Client: The target is a Streptomyces cyclic nucleotide-binding domain-containing protein: MSLAREVSFATGERIFNEGRKADRFWIIHTGTVVLDLHVPGRRAAVIETLGAGELLGWSWMIPPPHWHLGAEASSPVGAYEFDAAAVNELCEKDPELDHALRTYVAGVIAHRLRATRTRLLDLYAPYGAGRVP

The starting nanobody, numbered sequentially, is: QVQLQESGGGLVQAGGSLRLSCTTSGFTSNIVRMSWFRQAPGEEREFVGAIGILFGFTDYADSVKGRFTISRDNAKNTFYLQMNSLKTEDTAVYYCAARVRTYSNGPEGKYYWGQGTQVTVSS

The two are predicted to dock like this:
């Protein structure tokens, strides 16, 4: 019962793009992956960098099942790849894995919320309610 | 306040086995990967192997594949390095390292290191 397969990505390889259907999941075992967001007329803004042991591609766990960010290998990457269905099956059979995975995802979301809130406060704090001379 | 403590090092004859332990404390469930490294005198620190926290996938340096095995206890705070078929070139100080989720855009992440435990393999 091998529900995961080893995959590799070359430096600069796009792994997925924002807005596409999210149907798989990776765990990085070597290398680094940059998560980005497309900004019209500009290069993609870097949101996070992921490294060994970190999860890539969990967006399908939060409806709607589309990638919320894009992902690109910033080094040679080795990873374990699962179909979303395989991860769901594993989680149905292993409540501790399910809890750990959902706790991990909740931590990522909470961090991104805190980081976003801090950025918004920085935009408003020097000048009150967002006004700037 | 976060700590890593290795134990189980010692002297062993070539062909023998040793089991190292690494106990973690003070972490808030933010470890994503545990690794073992080793360093012989006058040499750079060398990756030995690692285990991912969520799914338990392991990775090993070519020099130790098939001889070393990394595992984790059910309490999830102790990690082991089982070293079999030891060779004299395995002699080194062995370090465990924890990579934690940093939520930063640093490419190398944040590592915490233990103090090391000496393994000496005699012929």
């Amino acid at each position: 019962m091998s529900l995961a397969r080893e995959v590799s990505f070359a430096t600069g390889e796009r792994i997925f793009n924002e807005g596409r259907k999210a149907d798989r999941f990776w765990i990085i075992h070597t290398g680094t992956v940059v998560l980005d967001l497309h900004v019209p007329g500009r290069r993609a803004a870097v949101i996070e960098t992921l490294g060994a042991g970190e999860l890539l591609g969990w967006s399908w766990m939060i409806p709607p099942p589309h990638w919320h960010l894009g992902a690109e290998a910033s080094s040679p990457v080795g990873a374990y790849e699962f179909d979303a269905a395989a991860v769901n099956e594993l989680c149905e059979k292993d409540p501790e894995l399910d809890h750990a995975l959902r706790t991990y995802v909740a931590g990522v979301i909470a961090h991104r919320l805190r980081a976003t809130r801090t950025r918004l406060l920085d935009l408003y704090a020097p000048y009150g309610a967002g006004r700037v001379p | 306040q976060v700590q890593l403590q290795e134990s189980g090092g010692g002297l062993v004859q070539a062909g023998g086995s040793l089991r190292l332990s690494c106990t973690t404390s003070g972490f808030t469930s933010n470890i994503v990967r545990m690794s073992w490294f080793r360093q012989a005198p006058g040499e750079e620190r060398e990756f030995v192997g690692a285990i991912g926290i969520l799914f338990g996938f392991t990775d090993y340096a070519d020099s130790v594949k098939g001889r070393f095995t990394i595992s984790r206890d059910n309490a999830k705070n102790t990690f082991y390095l089982q070293m079999n078929s030891l060779k004299t070139e395995d002699t080194a100080v062995y370090y465990c390292a924890a990579r934690v989720r940093t939520y930063s855009n640093g490419p190398e992440g944040k590592y915490y290191w233990g103090q090391g435990t000496q393994v000496t393999v005699s012929s």

Consultant: All structures and binding outcomes here are computed predictions, not measurements.

Client: The first round pairs F55W with R101Y. Binder F55 rests against target F25, I27, F82 and L97, and binder R101 against target Y104. Is this worth synthesizing for tighter binding?

Consultant: No, it is predicted to bind worse. No reliable pose emerges. Tryptophan may be too bulky for that hydrophobic patch, but either substitution could be responsible.

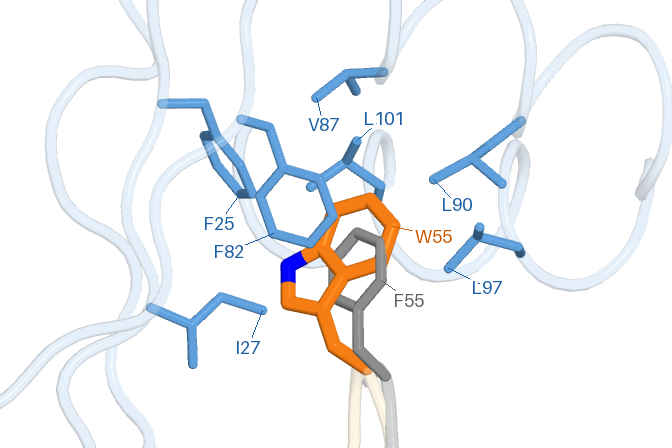
F55W overlaid on the earlier pose, with the old side chain gray, the new orange, and target residues including F25, I27 and F82 blue. In every panel, a dashed line is a polar contact in that particular model; only those that persist from model to model count as bonds in the text.

Client: What is your verdict on R33S with R101Y? Binder R33 hydrogen-bonds to the target's H29 backbone and touches its A52, while R101 meets its Y104.

Consultant: Unfavourable; predicted binding goes down. The binder's placement is uncertain, and the two arginine losses cannot be separated.

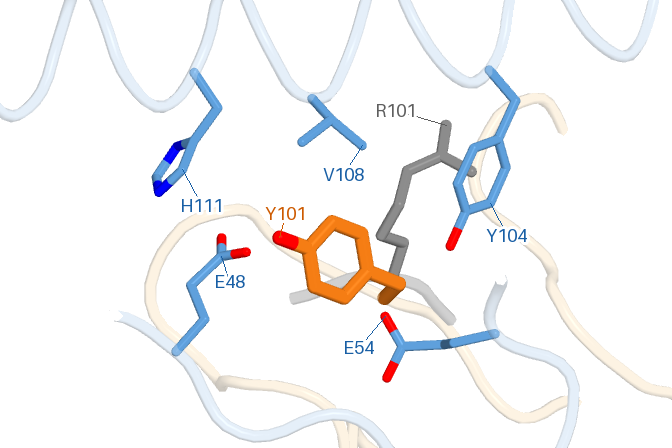
R101Y overlaid on the earlier pose, near target E48, E54 and Y104.

Client: Binder F57 lies against target A4, Y80 and F82. Is F57Y the better binder?

Consultant: No, it is predicted to be comparable, so the start remains the incumbent. Tyrosine keeps both aromatic neighbours and trades target A4 for M1, suggesting the hydroxyl is tolerated but adds little.

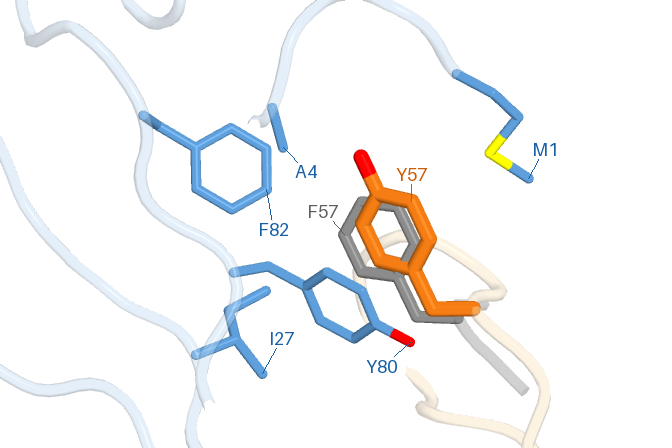
F57Y beside target M1, A4, Y80 and F82.

Client: Do R33Y and F57M make it stickier? R33 contacts target H29 and A52, and F57 target A4, Y80 and F82.

Consultant: No, less sticky in the prediction. There is no dependable pose to explain why, though both variants replacing R33 fare worse.

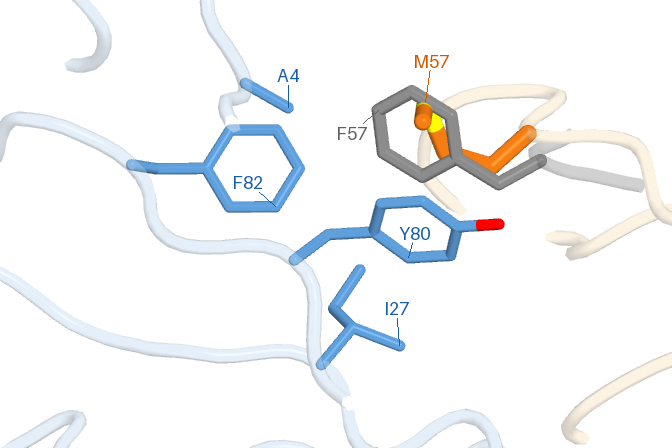
F57M beside target A4, Y80 and F82.

Client: Binder I53 has no steady contact, while F57 touches target A4, Y80 and F82. Would I53M with F57L make the complex more or less stable?

Consultant: About equally stable, as modelled, so neither is kept. M53 also lacks a steady partner, L57 touches target M1 and Y80, and binder D59 now meets target H29. Position 57 apparently can do without a ring.

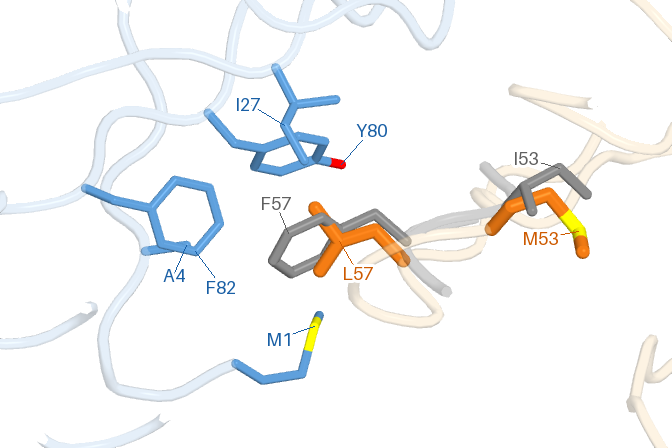
F57L and I53M, with target M1, Y80 and F82.

Client: Does R101E, replacing the arginine against target Y104, gain or lose affinity?

Consultant: It loses predicted affinity. No trustworthy pose results, but the target's E48 and E54 lie nearby and would plausibly repel another carboxylate.

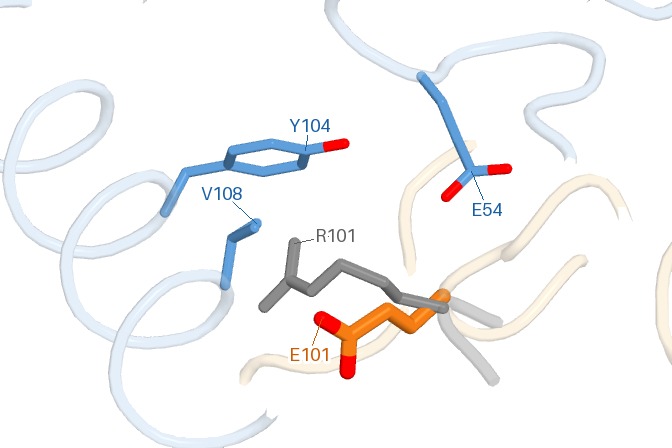
R101E overlaid on the earlier pose, near target E54 and Y104.

Client: F55I removes the ring touching target F25, I27, F82 and L97. Is it worth making?

Consultant: No, expect weaker binding. Its placement is unresolved; a shorter, branched side chain probably fills this patch less well than a flat ring.

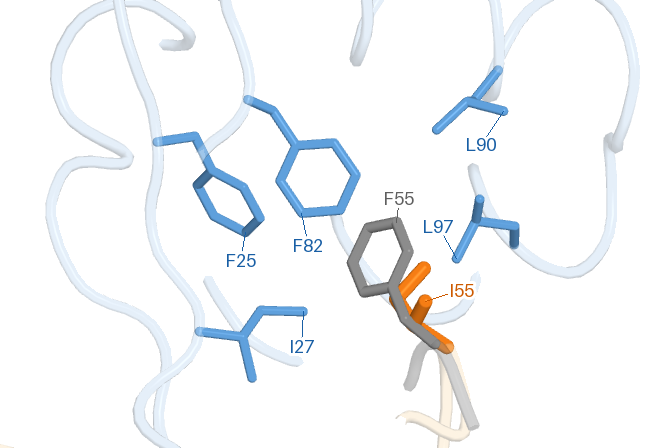
F55I overlaid on the earlier pose, among target F25, I27, F82 and L97.

Client: Binder N105, in CDR3, only grazes target T49. How do you judge N105Q?

Consultant: Favourable; predicted binding rises, and this becomes the incumbent. Q105 lies against target V46 and hydrogen-bonds to its backbone, and also makes a backbone hydrogen bond with target T49. The extra methylene probably supplies the reach. Elsewhere, binder L54 loses contact with target L101.

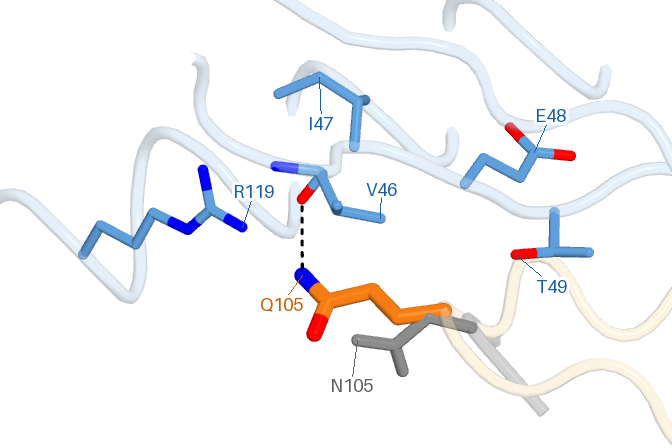
N105Q beside target V46 and T49.

Client: Binder R101 now both touches target Y104 and hydrogen-bonds to its backbone. Does R101Y alone give a better binder?

Consultant: No, it is predicted far worse, with no convincing pose. A rigid, neutral ring probably suits this acidic neighbourhood less than a flexible, positive chain. That may also contribute to the first two rounds' results.

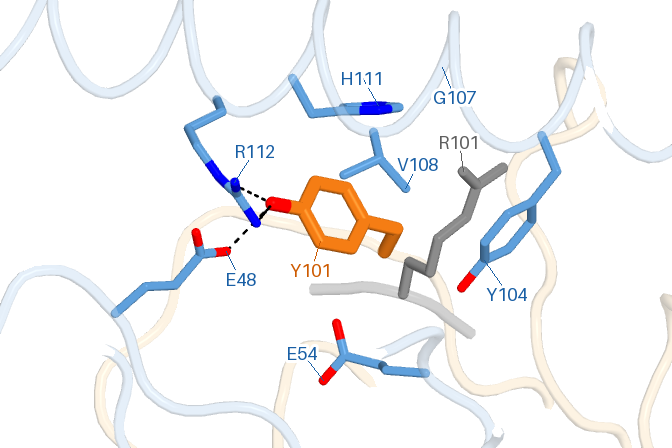
R101Y near target E48, E54 and Y104.

Client: Is it stickier with F55G and Q105P? F55 now contacts target M1, F25, I27, F82, L97 and L101, and Q105 bonds to target V46 and T49.

Consultant: No, it is computed to be far less sticky. No clear arrangement emerges. Glycine removes the hydrophobic side chain, while proline lacks both glutamine's amide and a backbone NH, so either could hurt.

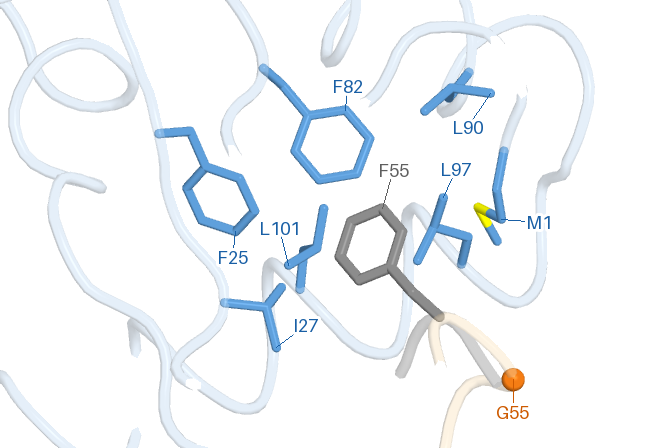
F55G overlaid on the earlier pose, among target F25, I27, F82 and L97.

Client: Binder G52 has no steady partner, and G106 just brushes target T49. What do G52T and G106D do to the complex's stability?

Consultant: It is predicted more stable, and both carry forward. T52 settles against target I27 and G53, while D106 still only skims T49. Binder L54 picks up target I27 and L101, and F57 target A4, though R33 loses its bond to target H29. Threonine may fill a gap, but this round cannot assign the credit.

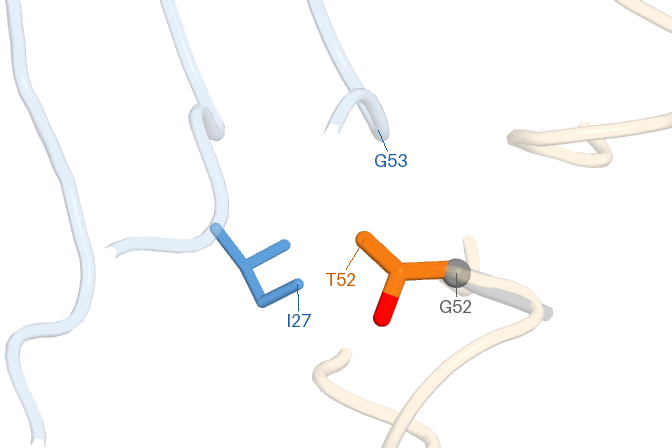
G52T beside target I27 and G53.

Client: R101 touches target Y104, and Q105 bonds to target V46 and T49. Does R101K with Q105R gain or lose affinity against the incumbent?

Consultant: It gains predicted affinity, and both are kept. K101 retains target Y104 and forms salt bridges with target E48 and E54. R105 preserves glutamine's contacts, although it sits near the target's positive R119. The salt bridges are a plausible cause, but neither substitution appears alone.

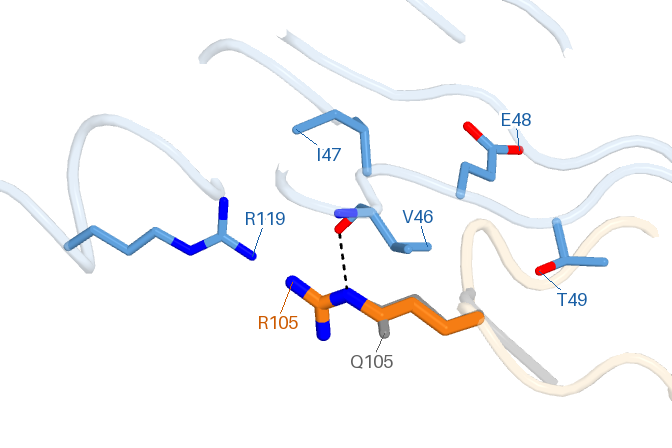
Q105R beside target V46, T49 and R119.

Client: Binder V32, in CDR1, sits against target G53 and E54. Is V32Y worth synthesizing?

Consultant: No, it is expected to bind far worse. Y32 keeps both contacts, and binder K101 and P107 add packing against target E54 and T49, respectively. However, binder T52 loses target I27, and R99 loses target G51 and its hydrogen bond to target A52. The larger ring seems to unsettle its neighbours.

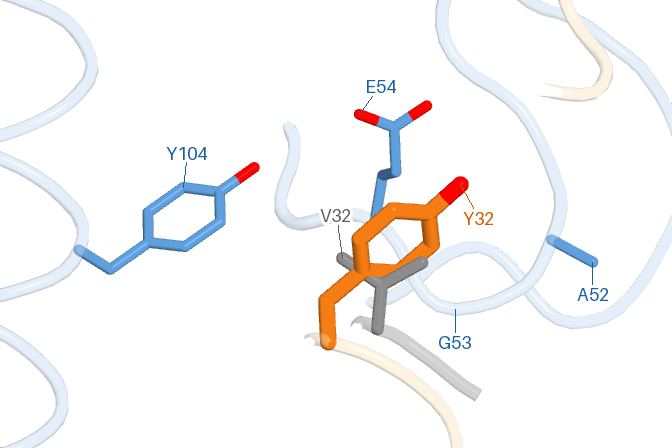
V32Y beside target A52, G53 and E54.

Client: Binder R99 touches the target's G51, hydrogen-bonds to its A52 backbone and salt-bridges its E54. Binder Y103 lies along the target helix at G107, V108 and H111. Your verdict on R99N with Y103N?

Consultant: Strongly unfavourable; predicted binding drops sharply. The pose is uncertain, but short, neutral asparagines probably replace neither the charge nor the ring's broad surface. Their separate costs are unknown.

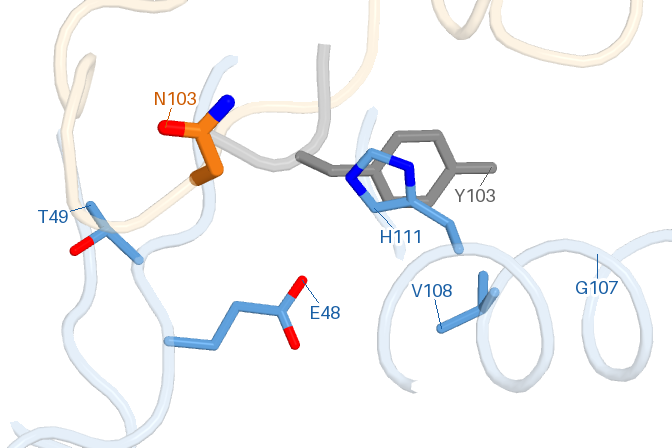
Y103N near target G107, V108 and H111.

Client: R99 has those same partners, and R105 bonds to target V46 and T49. Is R99S with R105I the better binder?

Consultant: No, it is predicted worse. S99 makes no lasting contact. I105 keeps the V46 packing and T49 backbone bond and removes the like-charge pairing with target R119, but loses the hydrogen bond to V46. Lost polar contacts at either position could explain it.

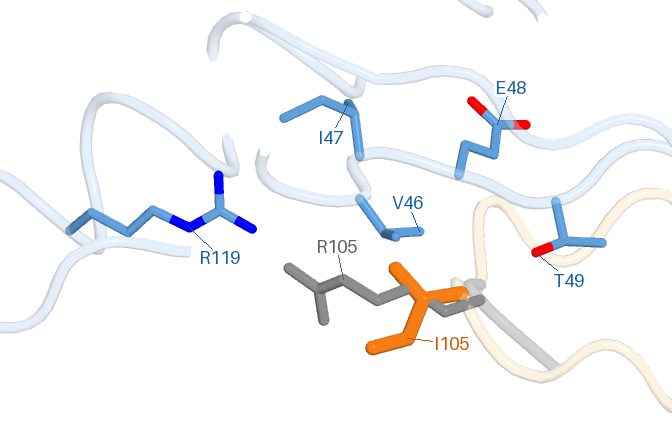
R105I beside target V46, T49 and R119.

Client: F55Y adds a hydroxyl to the ring among target M1, F25, I27, F82, L97 and L101. Is that stickier?

Consultant: No, less sticky as modelled. Y55 gains target L90 but loses M1, F25 and L101, and binder L54 loses target Y104. Gains elsewhere, including R33's restored bond to target H29, apparently do not compensate. The hydroxyl probably fits poorly in this greasy patch.

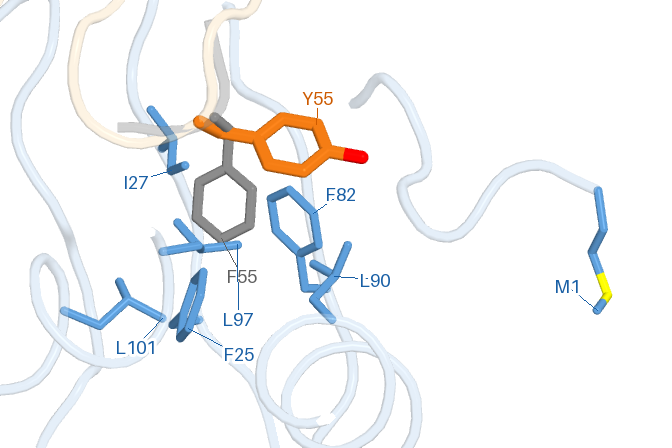
F55Y among target F25, I27, F82, L90 and L97.

Client: Which design is best overall?

Consultant: The one carrying G52T, R101K, N105R and G106D, predicted to bind far better than the start: QVQLQESGGGLVQAGGSLRLSCTTSGFTSNIVRMSWFRQAPGEEREFVGAITILFGFTDYADSVKGRFTISRDNAKNTFYLQMNSLKTEDTAVYYCAARVKTYSRDPEGKYYWGQGTQVTVSS

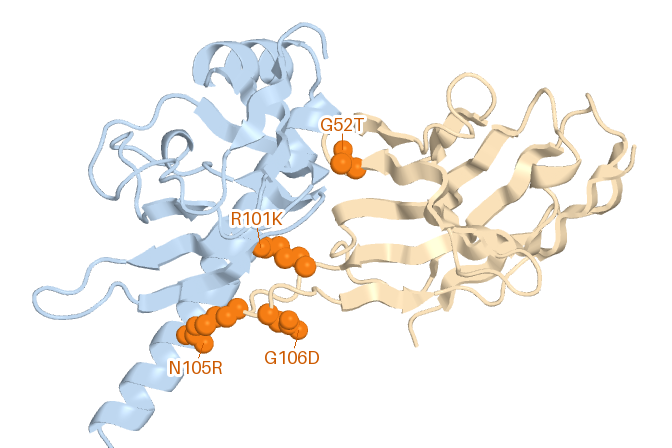
The final complex, with the target pale blue, the binder pale orange and side chains differing from the start as orange spheres.

Client: What does this target want from a binder?

Consultant: The predictions favour a hydrophobic CDR2, with L54 and F55 covering the patch around target I27 and L101. Phenylalanine suits position 55 best among those tried, whereas 57 tolerates tyrosine or leucine. T52 extends this packing, though its benefit appears only together with D106.

In CDR3, they favour positive side chains at 99 and 101 facing the target's glutamates, with Y103 against the helix. Position 105 suits a long hydrogen-bond donor, glutamine or arginine, reaching the target's V46 backbone. The evidence for R99 and Y103, and for R33 in CDR1, rests on contacts and paired substitutions.

They argue against glutamate or tyrosine at 101, a smaller or more polar side chain at 55, and a bulky ring at 32.